Scientist: The target is a DUF982 domain-containing protein from a Caulobacteraceae bacterium, with this sequence: MPIQRAYIALISWIDGDVEDADELRVFAESAESAKTLAREIWLRTKAPLWPTCRITSVEAFPPTRLSSLA

The starting design is a 94-residue minibinder: SLIEVIRRILEDFAKNWDPSKRSQLLEVPGVDLPVWAHAGKRLWQLRAWLDHRGREYRVVVKRPPIPGASPDEKRRVLREMGREVVRELAKALA

Predicted structure:
């Protein structure tokens, strides 16, 4: 099993005159995998309810950063 | 002090922030304080996550955009938002 860790993912979105970000916590092998997984979850859960909502950015990082543990 | 370190980090972030980017994540070696800034068309926000002694503290500060804001005005507002984050973290850690 590949090593997995927790990530905070931020999906910024806009829908007409409303803009915000949704925060998800996912387990993944990397930040890039976390972004992909978070986008997939968001599309399954948010997009059906808000069909005109558009993603403007996706960021992912662990809750405790490796460099901040030093 | 921890609060003084956090304040300095947020001041440095605001000073070096790239106004051409809609979103920017701060990475700071040696401090467990991810900070995310978003200067969108409809909402400006600053989010911070602090892990201290095994507890996570989360602060979100939101502001309406200033129409036509210059890079310096964006930095000023981001700095103000950072000071609010510091105040909220100080309350939580007290």
């Amino acid at each position: 099993m590949p090593i997995q860790r927790a990530y905070i993912a931020l999906i910024s979105w806009i829908d007409g005159d409303v803009e915000d970000a949704d925060e998800l916590r996912v387990f993944a092998e990397s930040a890039e995998s976390a972004k992909t997984l978070a986008r997939e979850i968001w599309l399954r859960t948010k997009a059906p309810l808000w069909p005109t909502c558009r993603i403007t950015s996706v960021e992912a990082f662990p809750p405790t950063r490796l460099s901040s543990l030093a | 002090s921890l609060i003084e370190v956090i304040r300095r980090i947020l001041e440095d972030f605001a000073k070096n922030w790239d106004p051409s980017k809609r979103s920017q994540l701060l990475e700071v070696p040696g401090v467990d304080l991810p900070v995310w800034a978003h200067a969108g068309k409809r909402l400006w926000q600053l989010r911070a996550w602090l892990d201290h002694r095994g507890r996570e503290y989360r602060v979100v500060v939101k502001r309406p955009p200033i129409p036509g804001a210059s890079p310096d005005e964006k930095r000023r507002v981001l700095r103000e938002m950072g000071r609010e984050v510091v105040r909220e973290l100080a309350k939580a850690l007290a």

Where does it sit?

Colleague: All the structures and outcomes here are computed predictions, untested by experiment. The binder lays four strands and their loops against the target's strands. That surface includes an acidic stretch, target D17, E19, D20 and E23, and a nonpolar patch, target I8, L10 and F61, followed by a loop from P62 to R65.

Scientist: Does the G30K+R42D+D51V mutant outperform the starting design at binding?

Colleague: No, it is predicted to underperform. Binder loop residue R42 lies against target I14, D17, V18 and E19 and hydrogen-bonds to the backbone of G16. Aspartate only grazes D17 and E19, bringing negative charge to an acidic area. Binder V51 loses the packing on target T64, and K30 finds no steady partner. Charge reversal is a plausible cause, but the changes come together.

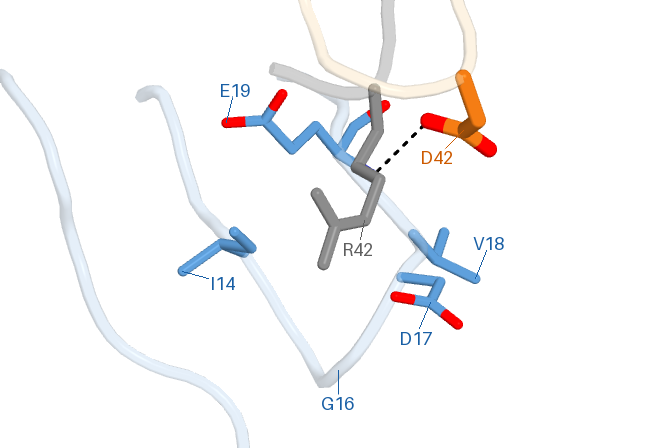
R42D beside target I14 and G16 to E19, with the old side chain gray, the new one orange and target residues blue. Each close-up shows one of several predicted models, with close polar atoms joined by dashes; a bond that most other predictions lack is treated as absent in the text.

Scientist: Does G40D+R42E+K62R make this a better or a worse binder?

Colleague: A far worse one, by prediction, with no reliable pose to inspect. Binder G40 and R42 both sit near target E19, so acids there could be repelled. K62R keeps the charge that pairs with target D20, making it a less likely suspect.

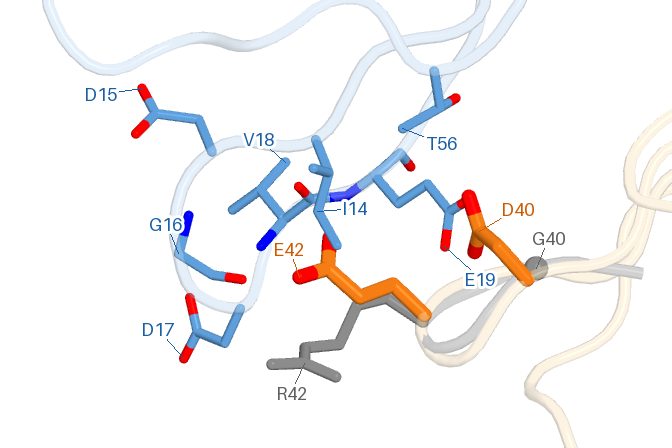
R42E and G40D, overlaid on the earlier pose, near target I14 to E19.

Scientist: What is the net effect on binding of Q45K+R47S+R58H?

Colleague: A large predicted loss, again without a dependable pose. In the starting design, binder Q45 hydrogen-bonds to target D20, R47 forms salt bridges with D20 and E23, and R58 also pairs with E23. Serine and histidine are shorter and largely uncharged, so they probably leave those acids poorly matched.

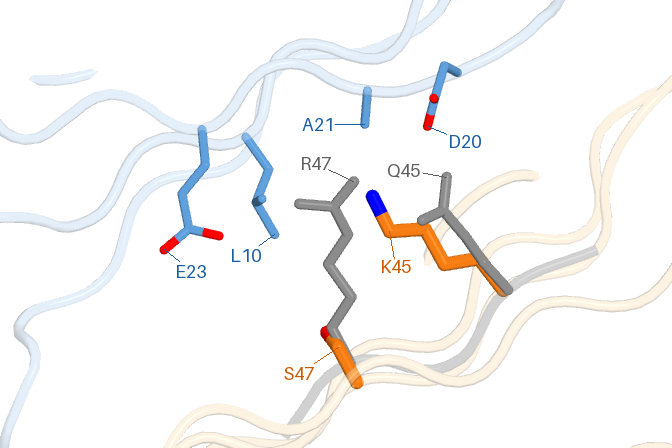
Q45K and R47S, overlaid on the earlier pose, near target L10, D20, A21 and E23.

Scientist: If the E56Q mutant were built, would it beat the running best?

Colleague: Probably not; they are predicted to be even. Binder E56, on the fourth strand, forms a salt bridge with target R25, which neutral glutamine only brushes. That pairing seems to contribute little.

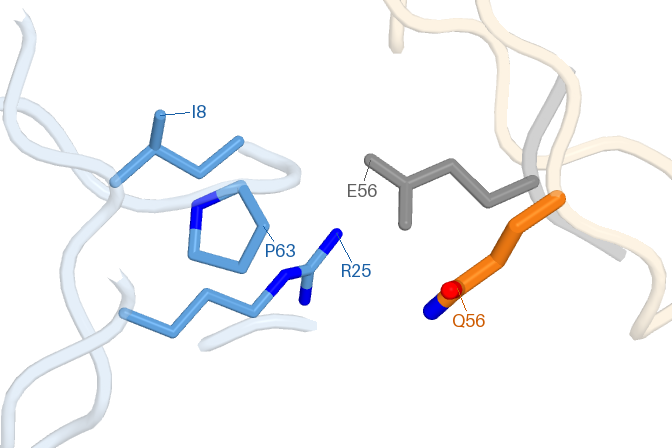
E56Q with target I8, R25 and P63.

Scientist: Does R58K improve complementarity at the interface?

Colleague: No, predicted binding is about unchanged. Lysine loses arginine's packing against target E23 but keeps the salt bridge, suggesting that either positive side chain serves on this part of the fourth strand.

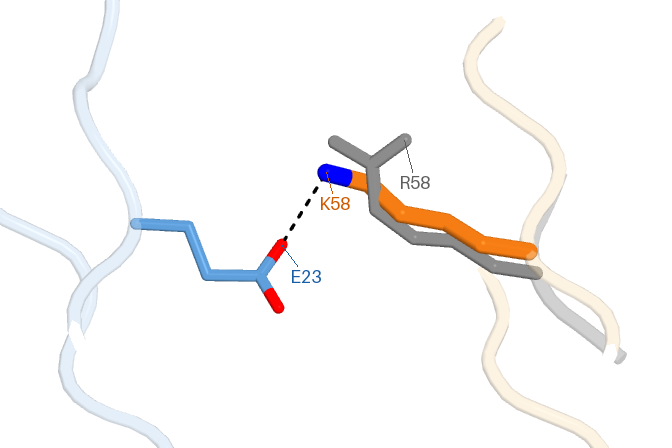
R58K with target E23.

Scientist: How should the L43I mutant rank against the running best?

Colleague: Level with it in the predictions. Binder L43, in a loop, rests on target E19 and D20, while isoleucine rests only on E19. That small reshaping appears tolerated, and the starting design remains the running best.

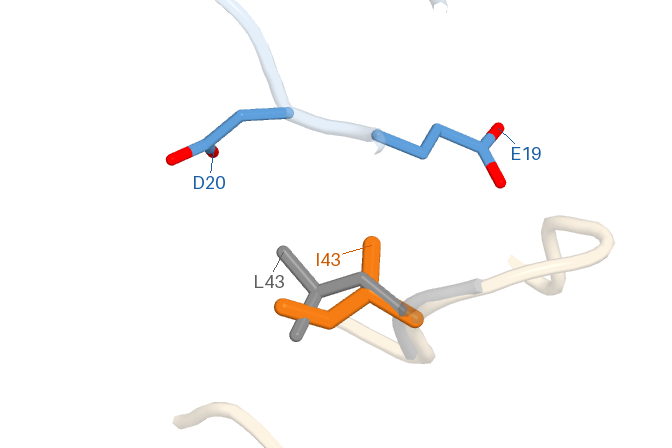
L43I with target E19 and D20.

Scientist: Does the D51F mutant outperform the running best?

Colleague: Yes, it is predicted to. On the binder's third strand, D51 lies against target T64, whereas phenylalanine packs on P63. An aromatic face suits a proline ring, and it also removes a charge from beside the nonpolar patch, which may explain the gain. D51F is carried forward.

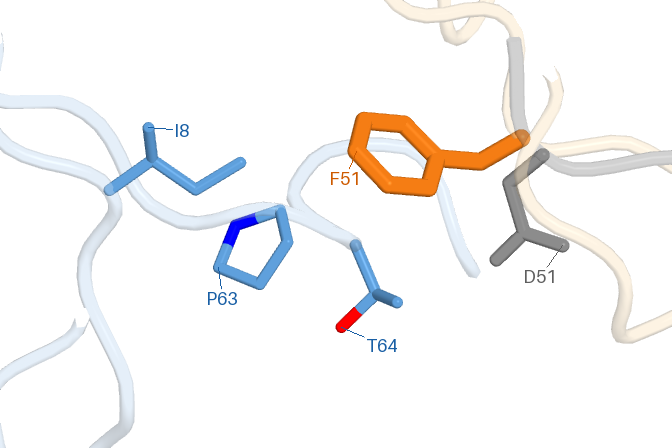
D51F with target I8, P63 and T64.

Scientist: Is the binder better or worse with R42L+L43F+R58V?

Colleague: Much worse in the prediction, which settles on no trustworthy pose. In the running best, binder R42 forms a salt bridge with target D17, and R58 with E23. Both become nonpolar, while F43 adds bulk beside target E19 and D20. Greasy side chains probably suit this acidic stretch badly, though no single change can be blamed.

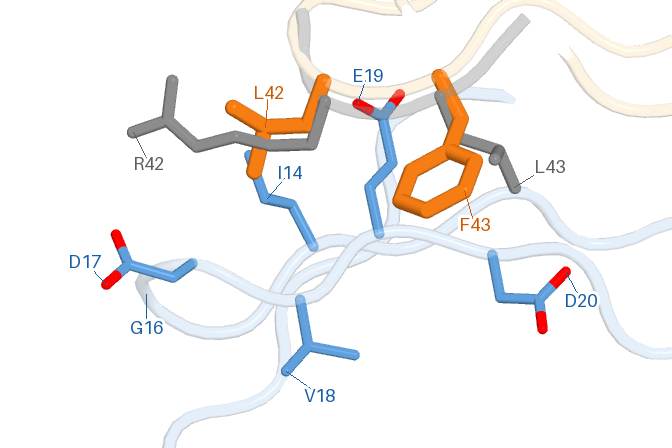
R42L and L43F near target I14 and G16 to D20.

Scientist: What does R22L do to binding overall?

Colleague: No net effect is predicted. Binder R22, in a loop, hardly reaches target T56, and leucine packs against it. The added contact brings no evident benefit, so the change is left behind.

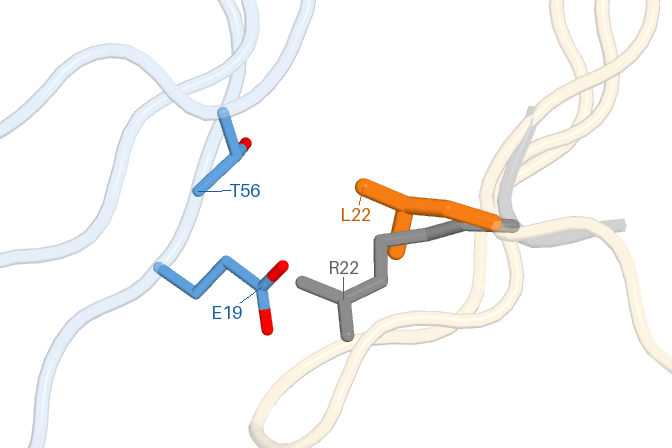
R22L with target E19 and T56.

Scientist: Would the H38N+R42Q+Q45N mutant beat the running best?

Colleague: Probably not; it is expected to fall short. Binder Q42 keeps the backbone hydrogen bond to target E19 but loses the D17 salt bridge and the contacts with I14 and G16. Binder position 38 switches its hydrogen bond from target E19 to S12, while N45 still bonds to D20. Elsewhere, binder R22 gains a salt bridge with target E19, and R58 stops packing on E23. These shifts don't single out a cause.

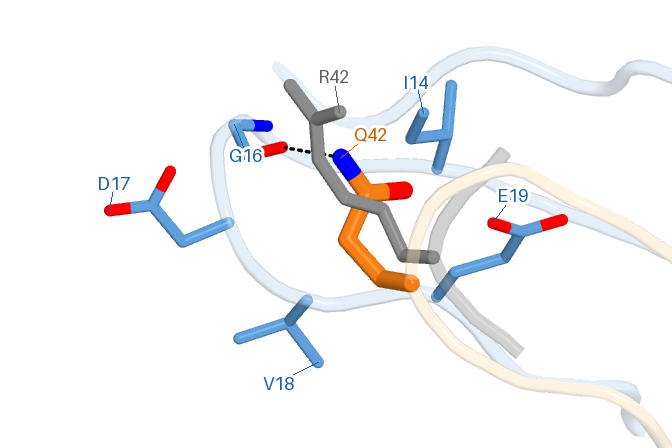
R42Q with target I14 and G16 to E19.

Scientist: Does S23Q+G30M+R42A improve the fit to the target?

Colleague: No, computed binding stays about the same. Binder Q23 preserves serine's hydrogen bond to target S57, and M30 makes no lasting contact. A42 keeps only the backbone hydrogen bond to target E19, and binder R58 moves close to the like-charged target R25. So arginine's side-chain contacts at 42 appear dispensable here, and losing them cannot by itself explain the earlier setbacks.

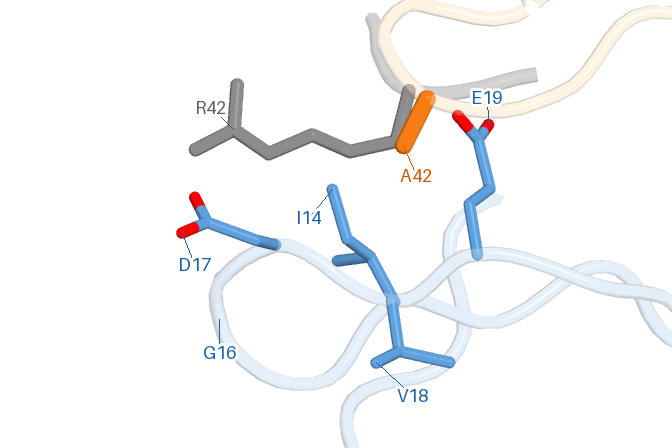
R42A with target I14 and G16 to E19.

Scientist: Where does L25E+R42L+R47I rank?

Colleague: Far below the running best, with no convincing predicted pose. Binder L25 normally packs on target F61, and R47 pairs with target D20 and E23. This mutant puts a charge against the aromatic ring and nonpolar groups, I47 and L42, against the acids. The chemistry looks mismatched in both areas, although the shares are unknown.

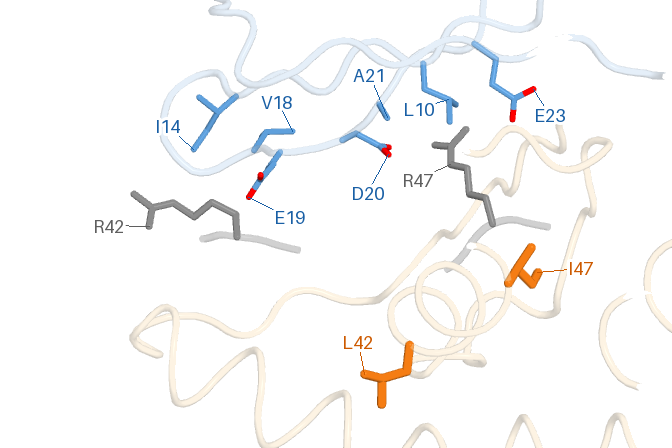
R42L and R47I, overlaid on the earlier pose, near target L10, I14, V18 to A21 and E23.

Scientist: Does the F51L mutant outperform the running best?

Colleague: No, it is predicted to underperform. Leucine gives up phenylalanine's packing on target P63 and lies against T64, as the original aspartate does. Being nonpolar seems insufficient at binder position 51; the ring's reach or flat shape probably matters.

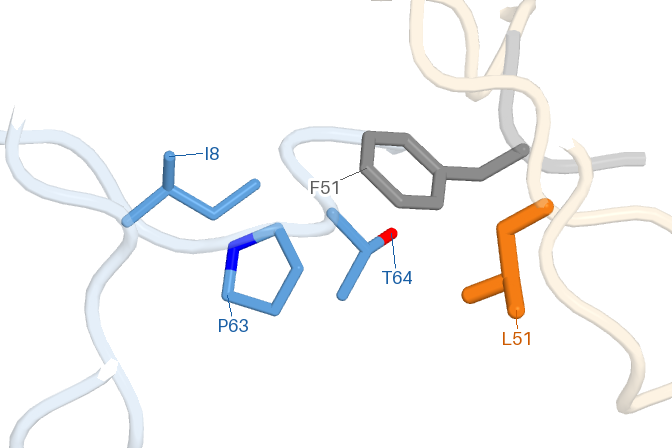
F51L with target I8, P63 and T64.

Scientist: Does G40Y give a better or a worse binder?

Colleague: A far worse one, as modelled, and no clear pose emerges. Binder G40 only skims target E19, so lost contacts don't explain it. The loop may need glycine's backbone freedom, or lack room for a side chain. Either would also fit the earlier mutant containing G40D.

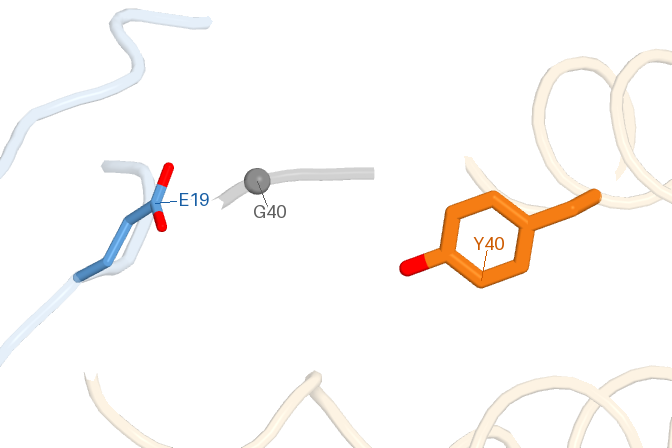
G40Y, overlaid on the earlier pose, near target E19.

Scientist: What is the net effect of E27N?

Colleague: Essentially none is predicted. Binder E27, on the first strand, forms a salt bridge with target R65, which asparagine scarcely reaches. Like the pairing with target R25, this one appears optional.

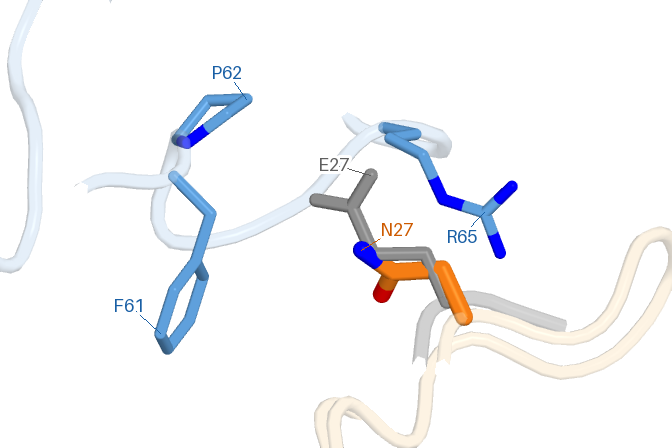
E27N with target F61, P62 and R65.

Scientist: If built, would H38N+R42K+W49Y beat the running best?

Colleague: Most likely yes, the predictions say. Binder N38 keeps the hydrogen bond to target E19. K42 retains the D17 salt bridge and packing on I14, though not the bond to G16. Y49, like tryptophan, covers target I8, L10, E23 and F61 and hydrogen-bonds to E23. Nearby, binder R47 trades its salt bridge with target D20 for packing on L10, W36 gains packing on target E59 and R22 on T56, and R58 loses its packing on E23. The smaller side chains may let the surfaces settle together, but none earns individual credit. All three changes are carried forward.

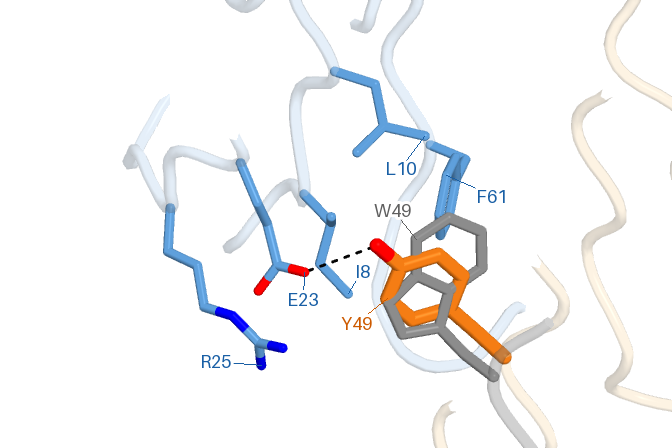
W49Y with target I8, L10, E23, R25 and F61.

Scientist: Does E27K+P29R+P34L improve complementarity?

Colleague: No, predicted binding worsens, and the pose shifts. Binder K27 and R29 lose their predecessors' light contact with target R65, possibly through like-charge repulsion. L34 reaches target L10 as well as F61, but binder D32 loses a hydrogen bond to target R65's backbone, and R22 leaves T56. Binder W36 also rearranges around target S12. Either the new charges or leucine's bulk could drive the movement.

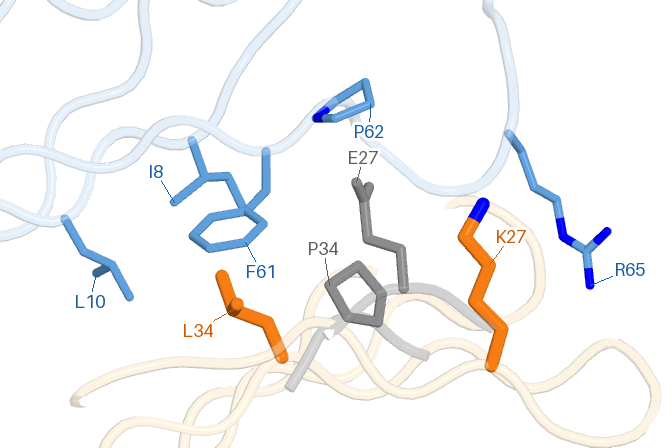
P34L and E27K with target I8, L10, F61, P62 and R65.

Scientist: How should P34V+A39V+K74I rank against the running best?

Colleague: Above it in predicted binding, so these changes are kept. Binder V34 packs on target F61 just as proline does, while V39 and the helix residue I74 have no steady contact with the target. The contacts don't explain the gain. Valine favors strands, so positions 34 and 39 might steady the binder's second strand, but that is an inference.

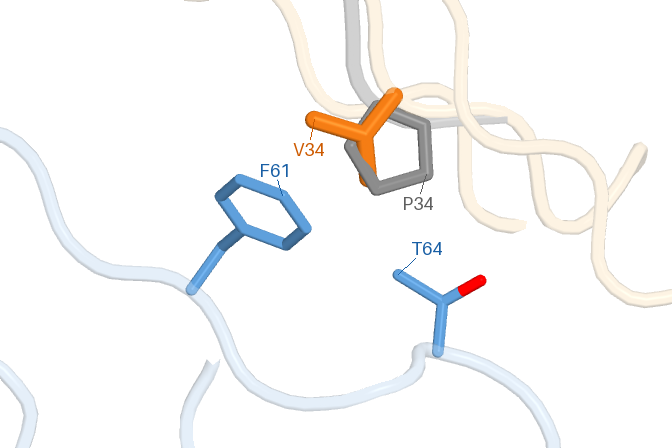
P34V with target F61 and T64.

Scientist: Which design comes out best overall?

Colleague: The one carrying P34V+H38N+A39V+R42K+W49Y+D51F+K74I. It has a confidently modelled interface and is predicted to bind far better than the start.

Its sequence is: SLIEVIRRILEDFAKNWDPSKRSQLLEVPGVDLVVWANVGKKLWQLRAYLFHRGREYRVVVKRPPIPGASPDEIRRVLREMGREVVRELAKALA

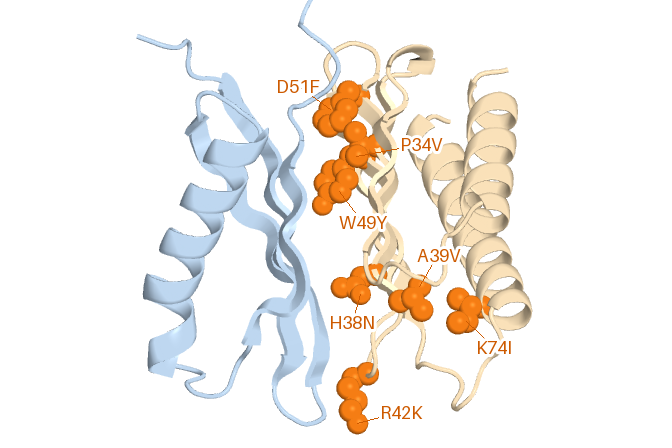
The final complex, with the target pale blue, the binder pale orange and side chains that differ from the start as orange spheres.

Scientist: So what does this target want from a binder?

Colleague: The predictions favor nonpolar cover for target I8, L10, F61 and P63, supplied by binder L25, V34, W36, Y49 and F51. The clearest single lesson is an aromatic ring at 51, where phenylalanine does better than aspartate or leucine.

Across the acidic stretch, they favor positive and hydrogen-bonding side chains: binder R47 and R58 for target E23, with lysine also serving at 58, and Q45 and K62 for target D20. The binder loop from 41 to 43 holds target E19, partly through backbone hydrogen bonds, and should keep glycine just before it, at 40. Lysine at 42 pairs with target D17, although alanine is tolerated in one combination. The salt bridges to target R25 and R65 each seem expendable.

The predictions argue against bulk at binder position 40. From combined changes, and so less certainly, they also argue against acids or leucine at 42, removing the positive charge at 47 or 58, an acid facing target F61, and positive charges beside target R65.